Side-chain substitutions in a minibinder designed against a Tulasnella HPt domain-containing protein

The starting design was an 84-residue helical minibinder, modelled against the helices and an adjoining loop of an HPt domain-containing protein from Tulasnella sp. JGI-2019a. All structures were computed, and the effect of each substitution was inferred from those predictions rather than measured.

Target sequence: MEKFEEDSNKPPIDMVAFQEILDLGEDDESFTKTMIQTYYSQADETLEEMKKALARKDLAQLFSLAYFLKDSSITLGVTKVQATCWTIHINSQLKEDDRSGVLDKDEAVKRIGLLVERVGGEIDEAKKWFNKFYPIYVPVDD

Starting binder sequence: SQKEEIRRLVRKLRKAVKEGSADAEDELENTIEALRAFVEAGLNRFFGLIVAYVLLKLIKKMPESERRDELEEEVEELVEELLS

A model of the two together, with the target as the first chain:
Amino acid sequence: MEKFEEDSNKPPIDMVAFQEILDLGEDDESFTKTMIQTYYSQADETLEEMKKALARKDLAQLFSLAYFLKDSSITLGVTKVQATCWTIHINSQLKEDDRSGVLDKDEAVKRIGLLVERVGGEIDEAKKWFNKFYPIYVPVDD
Amino acid sequence: SQKEEIRRLVRKLRKAVKEGSADAEDELENTIEALRAFVEAGLNRFFGLIVAYVLLKLIKKMPESERRDELEEEVEELVEELLS
């Protein structure tokens, strides 16, 4: 059994969390698309800022960015992004994933680099899932 | 919970708006005040943003008035705060 294959078997979206959002919008598809598009914009922007912060080895900024994206992700039920961002948040404090020990800065930066790439793939997976049911606007009159 | 209270206030506001109730602006103001207080007290910020957008949609269904417009500006300010 491959390690990465175990994580790929989890659904990308927690439907209990997402259903709460659908209920608030009273199944208004336009509203739901707006919330999903807002998430896409924030997630993409945050990921780009994480990459910039990583290049500078700015662990304080990575700490804040990871918390922000974790917070947005849990609300829409994007659980893989939520979990990976939580690990980035912990490693940014120079701590092991399970908080059992400490990391030096170079090791933390190396680990966060891999996790940031993983977040990119997890965002794409969530976008594919959401777009299946809520296609996001594509301009037709450019 | 804070989420349950917000949902209750949103349902009450929706009813007032749908029925054309004279109370709709009072219910909107109450909901804005609660949302702002709960965000300050640690309500999930993206959930707060979602509720703020629900309020903006409901406001568009309300009769035009100076008070409605002032309340709309308060919600838009909260959206900007939650997006920052």

Binder helix 3 laid F46, F47, I50, Y53 and V54 on a largely nonpolar target surface that included I21, L24, F31, M35, Y39 and L76. Nearby, binder N44 and the backbone of R45 made hydrogen bonds around target D71. Binder R7 and R14, on helix 1, and K57, on helix 3, formed salt bridges with target E20, E26 and D28, respectively.

The L83->H design, altered in helix 4, was predicted to roughly preserve affinity. Leucine had only grazed target T38 and Q42, and histidine grazed T38 alone, suggesting a peripheral position. Binder F47 gained packing on target T75, but the starting design remained the current lead.

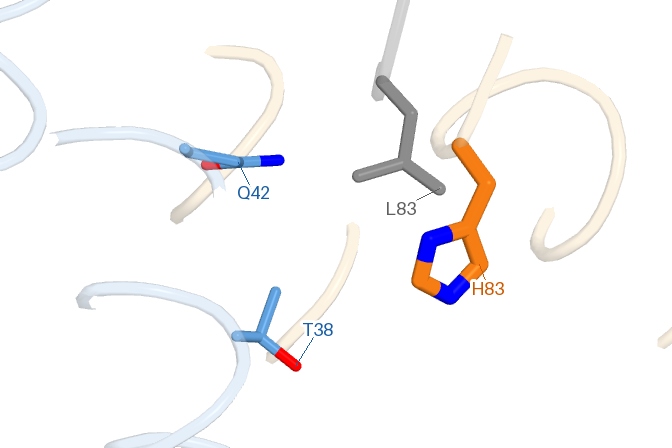
L83->H near target T38 and Q42, with the old side chain in gray, the new one in orange and target residues in blue. Throughout, dashed lines are the polar contacts of just the one model drawn; the text goes by what most predictions agree on, which may be fewer bonds.

With N44->D and I50->D together, the design was predicted to bind far worse than the current lead. N44, in a loop, had hydrogen-bonded to target D71 and T75, and I50, on helix 3, had packed against target I21, F31 and M35. No reliable bound arrangement emerged for the variant. A carboxylate beside D71 and another on a nonpolar patch could each be costly, but their effects were not separated.

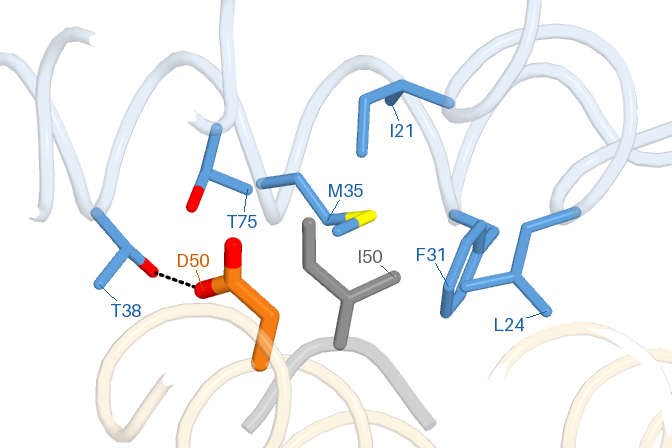
I50->D with target I21, L24, F31, M35, T38 and T75.

R14->Y, on helix 1, made little difference to predicted binding and was not retained. Tyrosine still packed on target E26 but lost arginine's salt bridge to it and the hydrogen bond to the target L24 backbone. The salt bridge therefore appeared dispensable.

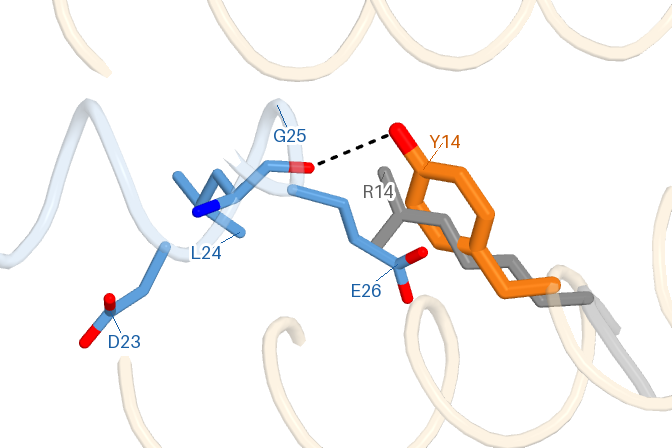
R14->Y with target D23, L24, G25 and E26.

Once V54->I was made on helix 3, the modelled interaction was about as strong as before. Isoleucine kept valine's contact with target F31 and also reached target L24. The extra nonpolar contact brought no evident benefit, and valine stayed.

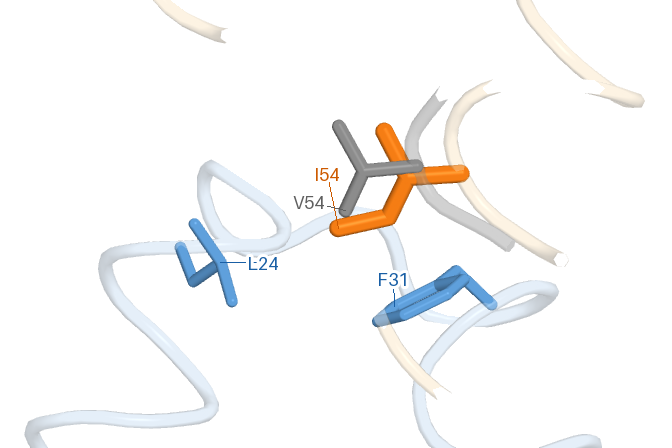
V54->I with target L24 and F31.

Incorporating K57->R, further along helix 3, left predicted affinity essentially unaltered. Arginine reproduced lysine's salt bridge to target D28 and its packing on target F31, adding some packing on D28. The two cations seemed interchangeable in this background, and the current lead stood.

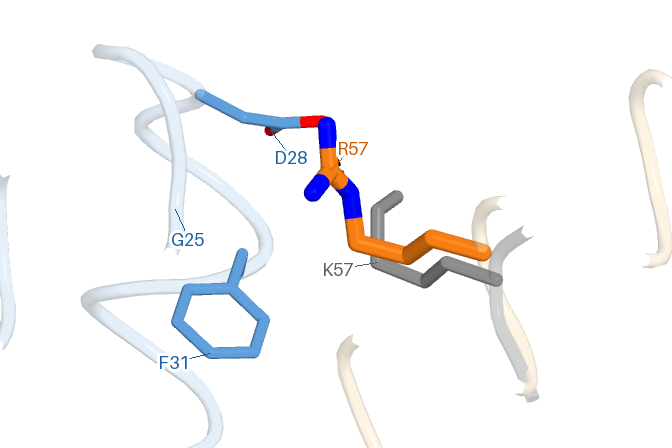
K57->R with target G25, D28 and F31.

The L83->Q variant's predicted affinity was about the same as that of the current lead, which was kept. Glutamine made no persistent target contact, giving up leucine's marginal ones with T38 and Q42. As with histidine, this suggested that the helix 4 position contributed little.

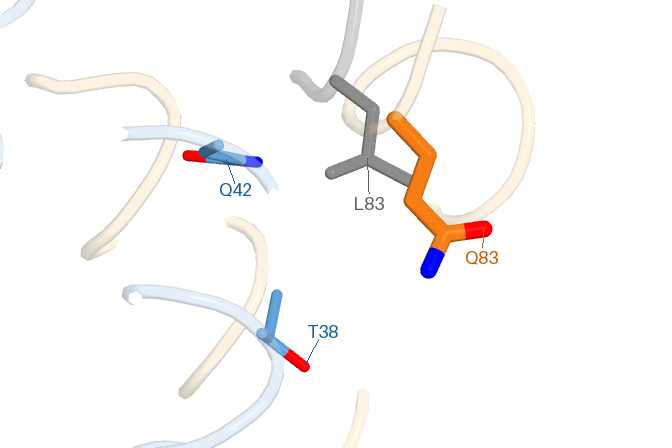
L83->Q near target T38 and Q42.

R14->Q was predicted to enhance affinity and became the current lead. Glutamine lost the salt bridge to target E26 but kept the packing on it and, unlike tyrosine, the hydrogen bond to the target L24 backbone. Binder K57 now paired with E26. A compact, neutral amide may have satisfied the backbone while leaving that carboxylate to K57.

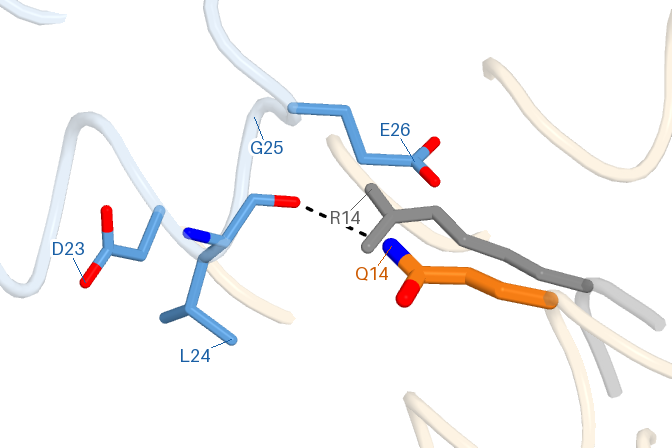
R14->Q with target D23, L24, G25 and E26.

With K57->E, the design was expected to bind less well than the current lead. Lysine had formed salt bridges with target E26 and D28, whereas glutamate made neither and only brushed target F31. A negative charge probably suited this acidic loop poorly, and lysine was kept.

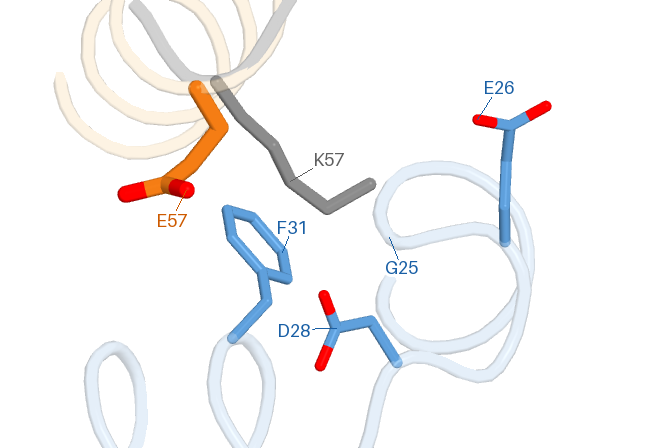
K57->E with target G25, E26, D28 and F31.

R7->L, on helix 1, made the binder a better predicted partner and was carried forward. Arginine had paired with target E20, while leucine packed on target L24, and binder K3 took over the E20 salt bridge. The gain plausibly came from covering more nonpolar surface while keeping a partner for E20.

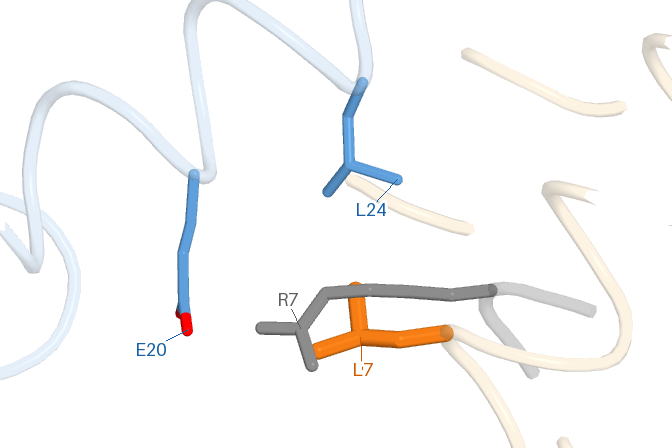
R7->L with target E20 and L24.

Once F46->T was made on helix 3, the modelled interaction was greatly weakened, and the substitution was dropped. Phenylalanine had packed against target T38, Y39, S72, T75 and L76. Threonine hydrogen-bonded to S72 but packed only on S72 and T75. The new bond apparently could not compensate for a poorly filled pocket.

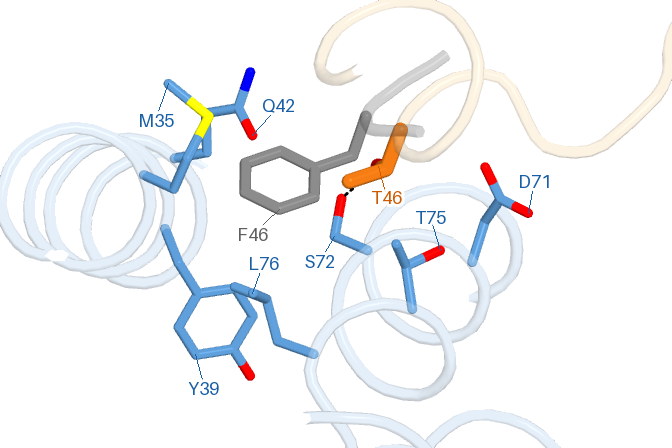
F46->T with target M35, Y39, Q42, D71, S72, T75 and L76.

Incorporating F46->I and L49->R, both on helix 3, sharply reduced predicted affinity, and neither was kept. Isoleucine contacted target T38, Q42, S72 and T75 but, like threonine, missed Y39 and L76. L49 had lightly touched target T38 and Q42, and arginine packed on Q42. Binder R11 also replaced K3 as the partner of target E20. The result was consistent with a need for the ring at position 46, although L49->R may have contributed.

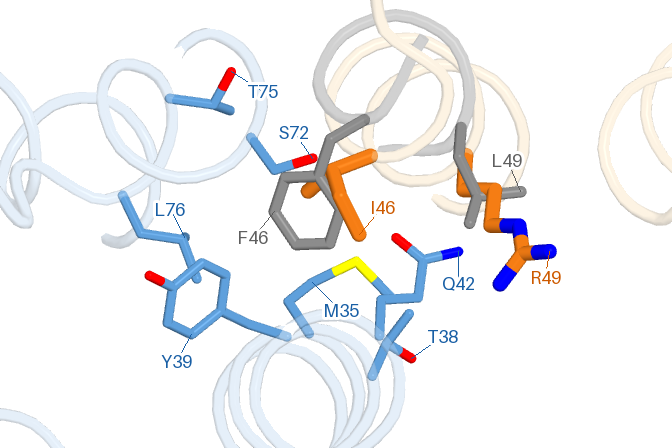
F46->I and L49->R with target M35, T38, Y39, Q42, S72, T75 and L76.

The V54->A variant's predicted affinity increased, making it the current lead. Valine by then touched both target L24 and F31, and alanine kept both contacts. Elsewhere, binder L7 gained packing on target E20, binder V51 reached target L24, and binder Q14 added a hydrogen bond to the target D23 backbone. The smaller side chain may have let the helices settle closer to the target.

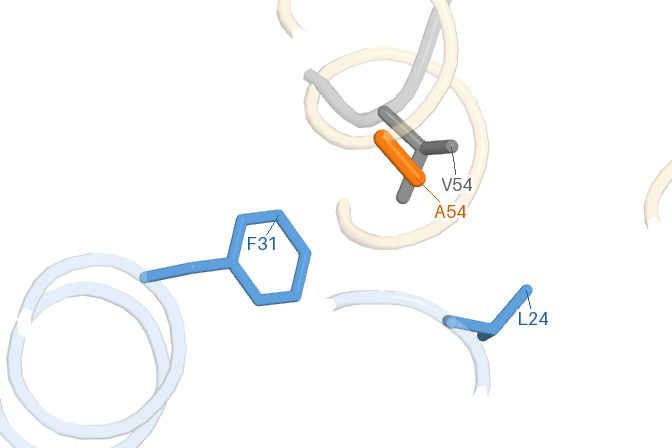
V54->A with target L24 and F31.

The reversion Q14->R was predicted to lower affinity substantially and was discarded. Arginine regained its salt bridge to target E26 and kept the hydrogen bond to the target D23 backbone, but lost that to L24. Binder K57 lost its pairing with E26, and binder V51 its packing on L24. This supported the inference that arginine here competed with K57, and it may also have fitted the adjusted interface poorly.

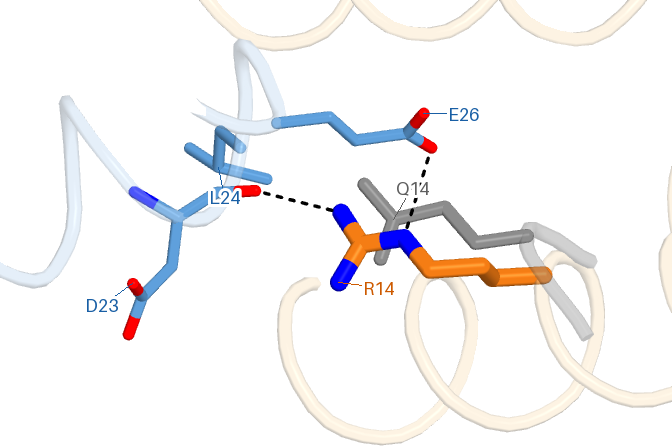
Q14->R with target D23, L24 and E26.

With R8->A and K57->R together, the design was predicted to outperform the current lead, and it took that place. Position 8, on helix 1, had no lasting target contact as either residue. R57 kept lysine's salt bridges to target E26 and D28 and its packing on D28 and F31, adding packing on G25 and E26 and a hydrogen bond to the G25 backbone. Binder L7 and V51 lost packing on target E20 and L24, respectively. The richer contacts of R57 offered a possible explanation, but K57->R alone had been neutral in an earlier background, so neither substitution could be credited individually.

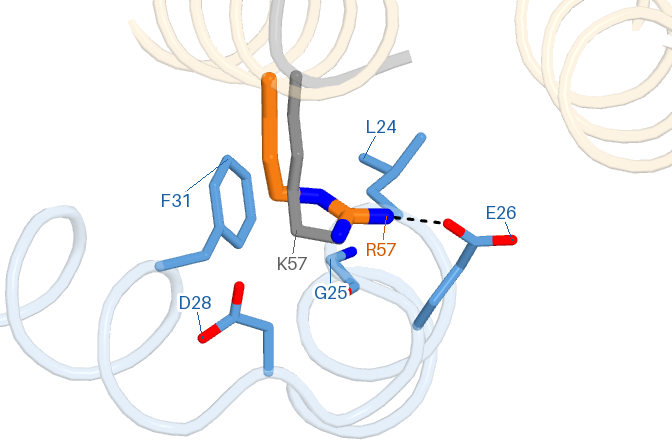
K57->R with target L24, G25, E26, D28 and F31.

R57->Y made predicted binding far worse and was not adopted. Tyrosine packed on target E26 and D28 but lost both salt bridges, the hydrogen bond to G25 and the packing on G25 and F31. Binder Y53 picked up target F31, while binder F46 lost target Q42. Together with the glutamate result, this suggested that the loop called for a positive charge at position 57.

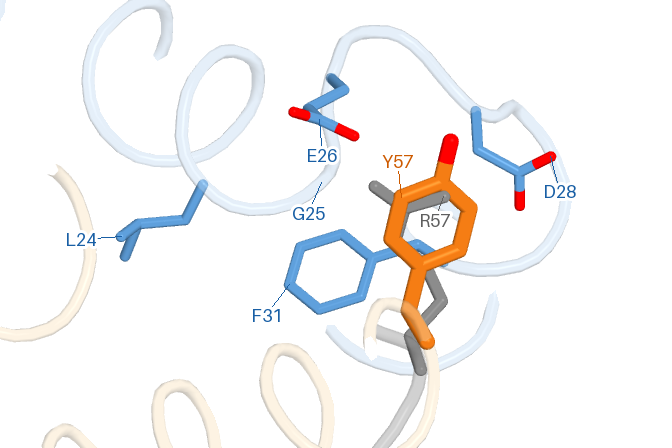
R57->Y with target L24, G25, E26, D28 and F31.

Once A54->F was made, the modelled interaction was severely undermined, and alanine was retained. Phenylalanine still packed on target L24 and F31, but binder L7 lost L24, and binder Q14 and R57 lost their hydrogen bonds to the target D23 and G25 backbones. Although isoleucine had been tolerated in place of valine, the much larger ring probably wedged the surfaces apart.

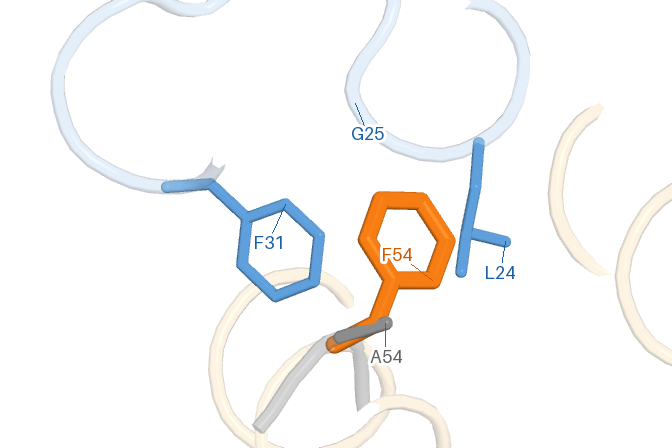
A54->F with target L24, G25 and F31.

The best design overall carried R7->L, R8->A, R14->Q, V54->A and K57->R. It was predicted to bind far better than the starting design, with a confidently modelled interface.

Final binder sequence: SQKEEILALVRKLQKAVKEGSADAEDELENTIEALRAFVEAGLNRFFGLIVAYALLRLIKKMPESERRDELEEEVEELVEELLS

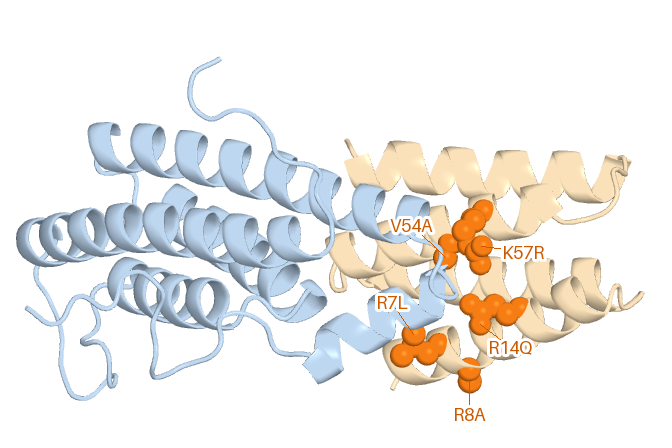
The final complex, with the target in pale blue, the binder in pale orange and side chains that differ from the start as orange spheres.

For this target, the predictions favored a nonpolar core on binder helix 3: phenylalanine at 46 to reach target Y39 and L76, and a small alanine at 54 against target L24 and F31. Binder I50, on target I21, F31 and M35, and N44, hydrogen-bonded to target D71 and T75, also held the modelled interface, although they were only changed together. On helix 1, the predictions favored leucine at 7 over target L24, with K3 pairing with target E20, and neutral glutamine at 14 to bond to the target D23 and L24 backbones. Position 57 was best as a cation, arginine in the final design, engaging target E26 and D28, whereas position 83 mattered little. They disfavored smaller side chains at 46, aspartates at both 44 and 50, arginine at 14, a bulky ring at 54, and an acidic or aromatic residue at 57.